# Designing a minibinder against a Pseudomonas peptidase-domain protein

The target is a Pseudomonas peptidase S24/S26A/S26B/S26C domain-containing protein.

Target sequence: MRTSTPYLSFGHSFGLHPVEVIDDDRPLGEDEVGLESLSEVERRDGRGTEVKSGGNGYRFPFSKQILALKNIKPEDARVLVVEGNSMDPVLRHGCIAVLHILPAPIEEGQIYALDNDGQIVVRLLFKLANHGLRLRCYNTNDYPDERLSAAYIKDHIKVLGKVFWYGGLI

Starting binder: QLPLYFELPDVPPSELREVFARLMEQLARRYEEWRRERERRGGRGDEEEDELIDAEFGQHFRFLRFMYRLYRRAQ

Modelled complex:
Amino acid sequence: MRTSTPYLSFGHSFGLHPVEVIDDDRPLGEDEVGLESLSEVERRDGRGTEVKSGGNGYRFPFSKQILALKNIKPEDARVLVVEGNSMDPVLRHGCIAVLHILPAPIEEGQIYALDNDGQIVVRLLFKLANHGLRLRCYNTNDYPDERLSAAYIKDHIKVLGKVFWYGGLI
Amino acid sequence: QLPLYFELPDVPPSELREVFARLMEQLARRYEEWRRERERRGGRGDEEEDELIDAEFGQHFRFLRFMYRLYRRAQ
Repeated sequence: MRTSTPYLSFGHSFGLHPVEVIDDDRPLGEDEVGLESLSEVERRDGRGTEVKSGGNGYRFPFSKQILALKNIKPEDARVLVVEGNSMDPVLRHGCIAVLHILPAPIEEGQIYALDNDGQIVVRLLFKLANHGLRLRCYNTNDYPDERLSAAYIKDHIKVLGKVFWYGGLI
Repeated sequence: QLPLYFELPDVPPSELREVFARLMEQLARRYEEWRRERERRGGRGDEEEDELIDAEFGQHFRFLRFMYRLYRRAQ
């Protein structure tokens, strides 16, 4: 029989009983950073949206240790809220995804965020010949793969970054 | 790579603190189970991966606290 007090043996990384963690109003500790968000904002000319970093005043507290272990500089990480059901059931509507925004070659089958004409979309990416991309959603029943030419990508797509963490409330 | 989702029941604002405390307790139990399995291995395994998983548990606690504060302020 396992006898433990999860609160007391709950690693020194957290240092608090679960109830105390909820009530802890302290500012960011030295073990964490606040990550800026990416969001769609109305363009000043009224012609749709653009993707901007920051501006909503909320920062997502994130582990410095995870960033270091993944060799990601804090200034190269961003957070976004997933909208829609295209990545169901893996990244559900309303979940938080964290991106590494430094440009790098596409890693096949990994989850990326893209800026498509000012709209943020989250997709699995695969390479195609002649510098094209295949975009895949986890929700394959409602979202078939899209094949994008290099010409379309040049004019309409910016790869925002690779998702390396996500979490959500259901 | 330890993605976790937490079920948030549809409850009135007055019950949010208790709900999030239960989510924290569930997470704490999972963390303790993982820690004990890691100790049973006695260092056999990928230490860097174990270090990452330990940190990811911490991030999930941080996430729950962050979300509770956002939900509380929305009330």

All structures and binding outcomes here are computed predictions, not measurements.

## E32P

Q: Does E32P raise predicted binding?

A: It doesn't; it lowers it. Binder Glu32, in the first helix, rests against target Pro6. Proline loses that contact and may distort the helix. The starting design remains the template.

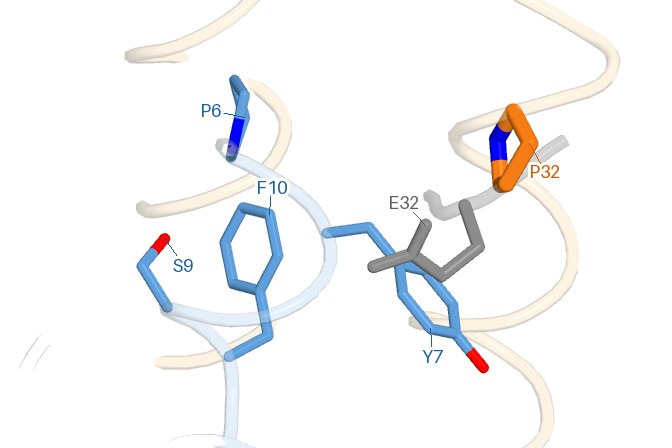
E32P near target Pro6 and Phe10, with the old side chain gray, the new one orange and target residues blue. Only one of the repeated predictions is pictured each time, with dashes for its possible hydrogen bonds; a bond that most other predictions lack is treated as absent in the text.

## Y5M/E33D/R36Y/Y71I

Q: With Y5M/E33D/R36Y/Y71I, does the binder become less sticky?

A: No, it is predicted to be about equally sticky. Binder Met5 loses tyrosine's hydrogen bond to the target's Val90 backbone but still lies against target Tyr166, Gly168 and Ile170. The template stays.

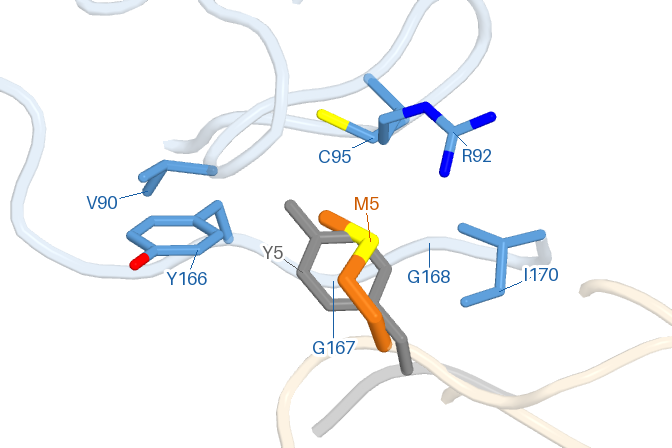
Y5M among target Val90, Tyr166 and Ile170.

## P3N

Q: What happens to binding in the P3N variant?

A: It is predicted to rise. Binder Asn3 keeps proline's contact with target Tyr166 and adds a hydrogen bond to its backbone, while binder Leu4 gains a backbone bond with target Gly168. Removing the rigid proline may let the strands pair further. This becomes the template.

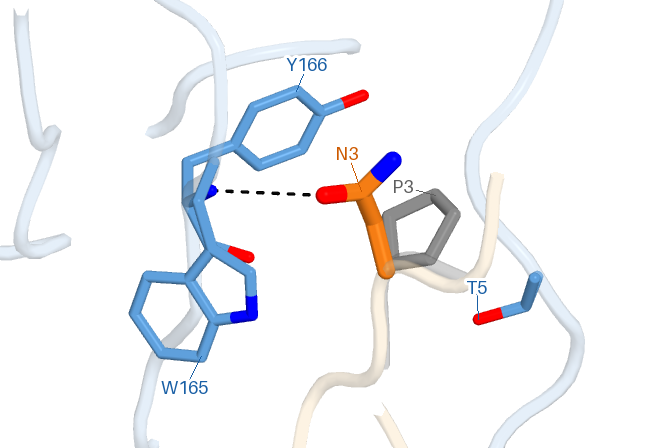
P3N beside target Trp165 and Tyr166.

## F63Y

Q: Does F63Y raise predicted binding?

A: It doesn't; it lowers it. Binder Tyr63 still meets target Phe60, Ile96 and Trp165 but loses Gly168 and Leu169. Its hydroxyl probably suits this hydrophobic patch poorly. The template keeps Phe63.

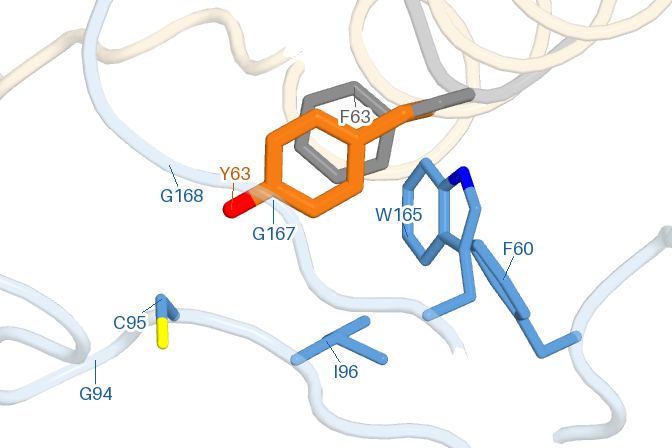
F63Y against target Phe60, Ile96 and Trp165.

## N3D/Y5W/R22N/E56F

Q: Does N3D/Y5W/R22N/E56F make the binder less sticky?

A: Yes, far less, by prediction. No reliable complex emerges, so contacts cannot explain the drop. Replacing binder Asn3 and Tyr5, both hydrogen-bonded to the target's backbone, may contribute. The template stays.

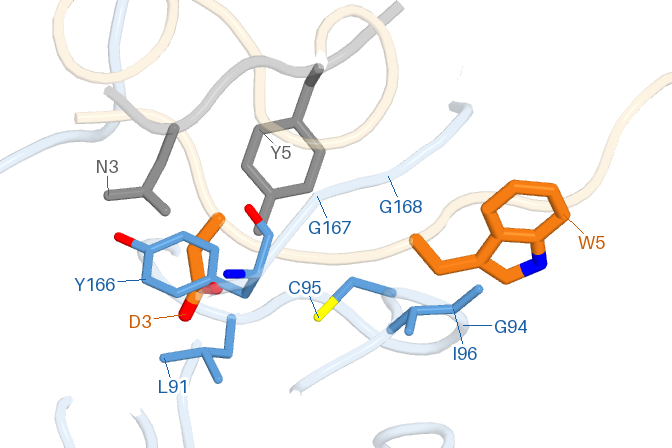
Y5W and N3D, overlaid on the template's pose, near target Cys95 and Tyr166.

## L27D

Q: What happens to binding with L27D?

A: It is predicted to fall steeply. Neither side chain makes lasting target contact, yet the binder shifts and its Phe6 loses a backbone bond to target Gly168. A charge here may disrupt the binder's own helix packing. Leu27 stays.

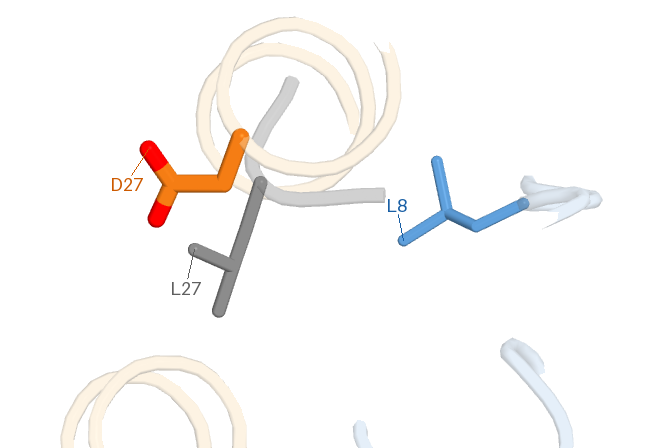
L27D near target Leu8.

## Q1S/L4M/L8M/Y71R

Q: Does Q1S/L4M/L8M/Y71R raise predicted binding?

A: It does. Binder Met4 and Met8 preserve backbone bonds to target Gly168 and Ile170, while binder Ser1 and Arg71 only graze their predecessors' partners. The contacts don't explain the gain, and no change is isolated. All four enter the template.

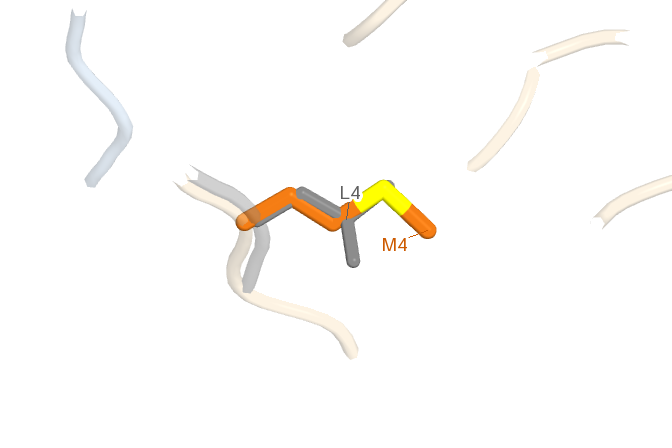
L4M, with no target residue close enough to draw.

## E7D/F20Y/E56Q/F63L

Q: With E7D/F20Y/E56Q/F63L, does the binder become less sticky?

A: Yes, predicted binding is much weaker. Binder Leu63 loses target Gly168 and Leu169, although binder Gln56 gains a hydrogen bond to target Trp165. Leucine may underfill the patch, but the other changes could matter too. The template stays.

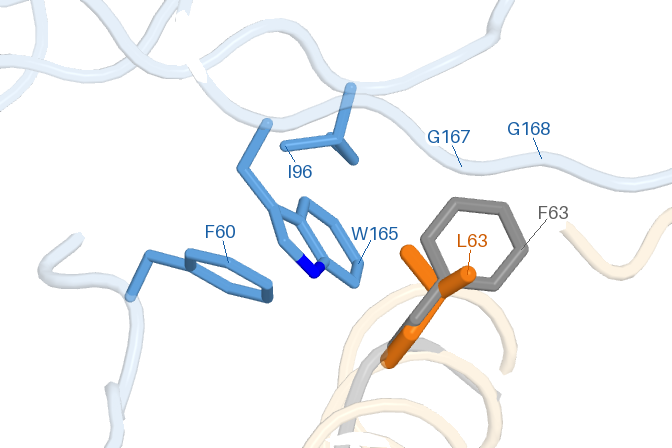
F63L against target Phe60, Ile96 and Trp165.

## L2W/N3G/M8F/Q59F

Q: What happens to binding with L2W/N3G/M8F/Q59F?

A: It is expected to drop sharply, and the binder cannot be placed reliably. The template's Gln59 hydrogen-bonds to the target backbone at Pro61 and Ser63. A phenylalanine side chain cannot, which is one possible cause. The template stays.

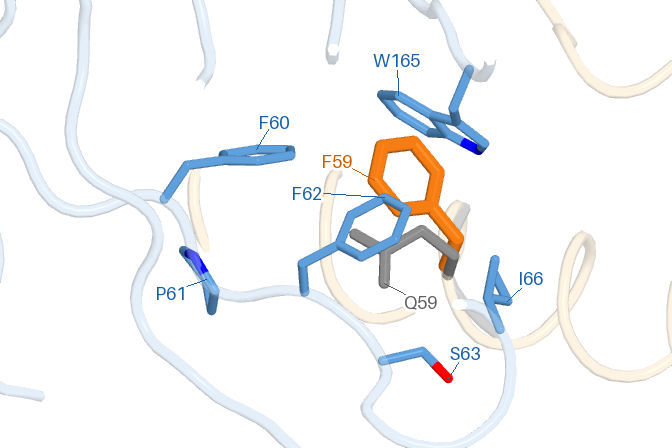
Q59F, overlaid on the template's pose, near target Pro61 and Ser63.

## R72Y

Q: Does R72Y raise predicted binding?

A: It doesn't; it lowers it. Neither residue holds a steady target contact, so the effect seems indirect: the binder shifts, and its Arg65 loses a salt bridge to target Glu32. Arg72 stays.

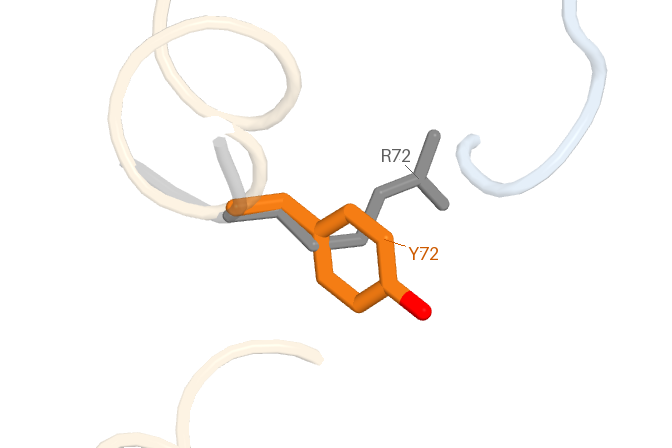
R72Y, with no target residue close enough to draw.

## Y5R/A55L/L64I/R65W

Q: Does Y5R/A55L/L64I/R65W make the binder less sticky?

A: Yes, far less in the model. Binder Arg5 loses tyrosine's packing against target Cys95, Tyr166 and Ile170, and binder Trp65 forfeits the salt bridge to target Glu32. Either loss could contribute. The template stays.

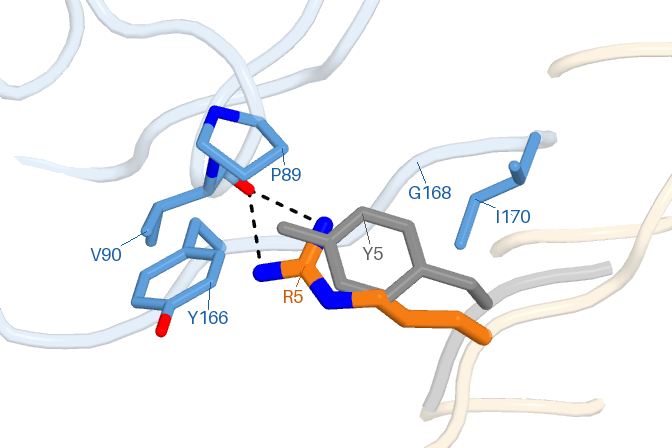
Y5R near target Val90, Tyr166 and Ile170.

## N3P/E51A/R69Q/R72K

Q: What happens to binding with N3P/E51A/R69Q/R72K?

A: It is predicted to stay roughly put. Binder Pro3 and Ala51 give up hydrogen bonds to target Tyr166 and Gln65. Binder Gln69 and Lys72 gain bonds to the target's Ile22–Asp24 backbone, perhaps compensating. The template stays.

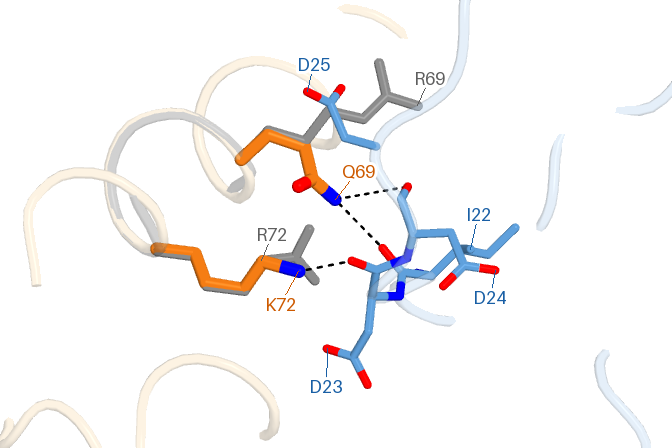
R69Q and R72K beside target Ile22 through Asp25.

## F20I/A55V/R65M/L70F

Q: Does F20I/A55V/R65M/L70F raise predicted binding?

A: It doesn't; it lowers it. Binder Ile20 leaves target Leu169 for Val21, and binder Met65 trades the salt bridge for packing against target Pro18, Val21 and Ile22. The new hydrophobic contacts apparently don't repay the losses. The template stays.

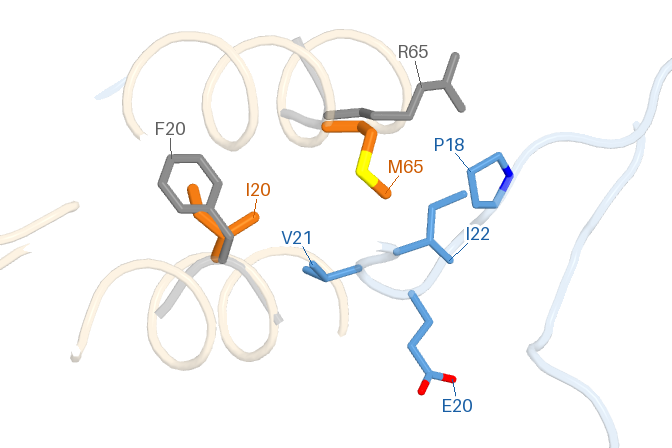
R65M and F20I near target Pro18, Val21 and Ile22.

## E7V/M8I/R65F/F66Y

Q: With E7V/M8I/R65F/F66Y, does the binder become less sticky?

A: Yes, computed binding falls greatly. Binder Ile8 and Met4 lose backbone bonds to target Ile170 and Gly168, suggesting frayed strand pairing, and binder Phe65 cannot form the salt bridge. The template stays.

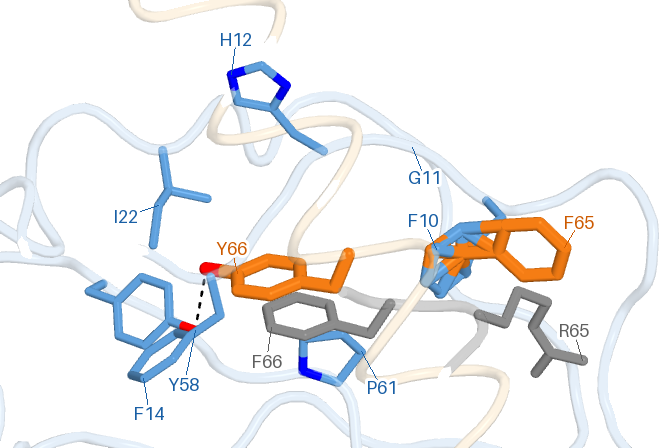
F66Y and R65F near target Phe10, Ile22 and Pro61.

## M4F/L52M/E56D/Y68F

Q: What happens to binding with M4F/L52M/E56D/Y68F?

A: It is predicted to go down. Binder Met52 keeps leucine's contacts, while binder Asp56 swaps packing against target Ile66 for a hydrogen bond to Trp165. Binder Phe4 loses its backbone bond to target Gly168, possibly loosening the strand. The template stays.

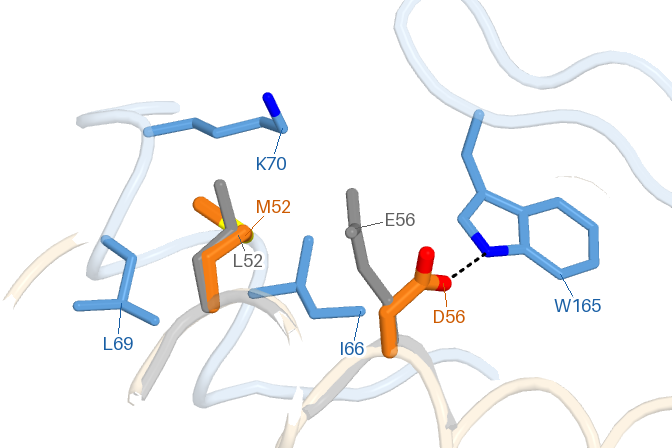
L52M and E56D near target Ile66, Leu69 and Trp165.

## E48R

Q: Does E48R raise predicted binding?

A: It doesn't; binding is about flat. Binder Glu48 only brushes target Leu69, and arginine finds no lasting partner, so charge probably matters little at this edge. The template stays.

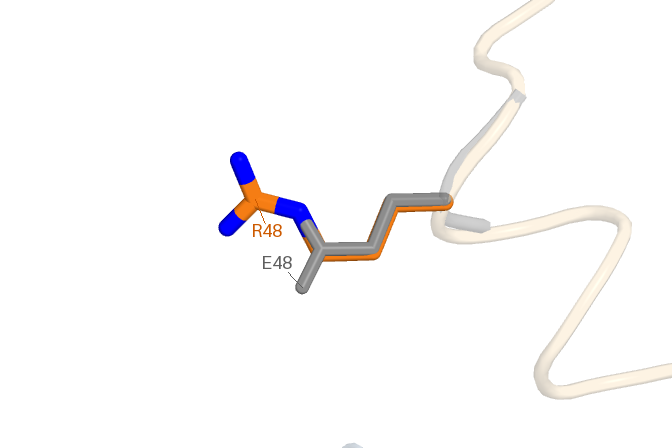
E48R, with no target residue close enough to draw.

## Q59L

Q: Does Q59L make the binder less sticky?

A: Yes, far less by prediction, with no dependable bound structure. Leucine is similar in size to binder Gln59 but lacks its amide, suggesting that the hydrogen bonds to target Pro61 and Ser63 anchor the second helix. Gln59 stays.

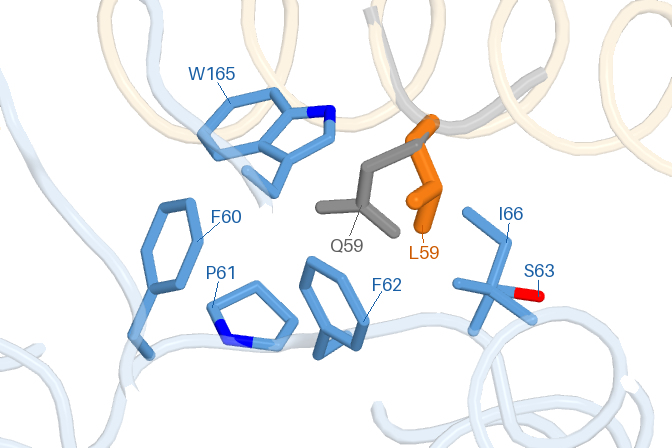
Q59L, overlaid on the template's pose, near target Pro61, Ser63 and Trp165.

## What this target wants

The best design carries Q1S/P3N/L4M/L8M/Y71R and is predicted to bind far better than the start.

Final binder: SLNMYFEMPDVPPSELREVFARLMEQLARRYEEWRRERERRGGRGDEEEDELIDAEFGQHFRFLRFMYRLRRRAQ

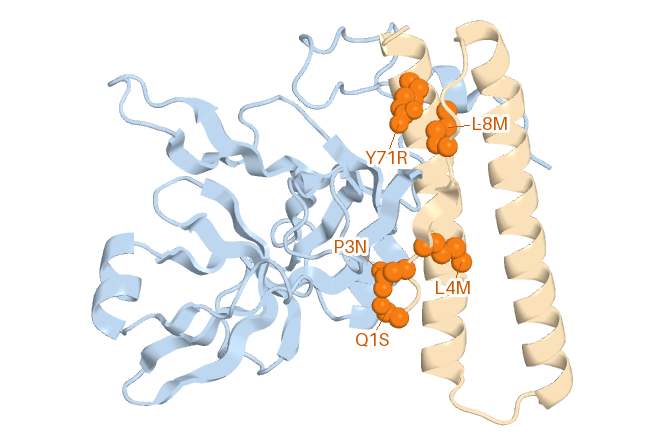
The final complex, with the target pale blue, the binder pale orange and side chains that differ from the start as orange spheres.

The predictions favor a binder strand whose backbone pairs with target Gly168 and Ile170. Just before it, asparagine beats proline at position 3. Position 5 suits tyrosine, which both packs and hydrogen-bonds, though methionine appears tolerated.

On the binder's second helix, they favor the amide of Gln59 against the target backbone and the plain aromatic ring of Phe63 on the patch around target Phe60, Ile96 and Trp165. Binder Arg62 pairs with target Asp31 and Glu32, and binder Arg65 with Glu32. Every variant replacing Arg65 fares worse, though always alongside other changes.

They disfavor hydrophobic replacements for binder Gln59, a hydroxyl at 63, proline at 32, aspartate at 27 and tyrosine at 72. The last two suggest that even positions without steady target contacts can support the interface.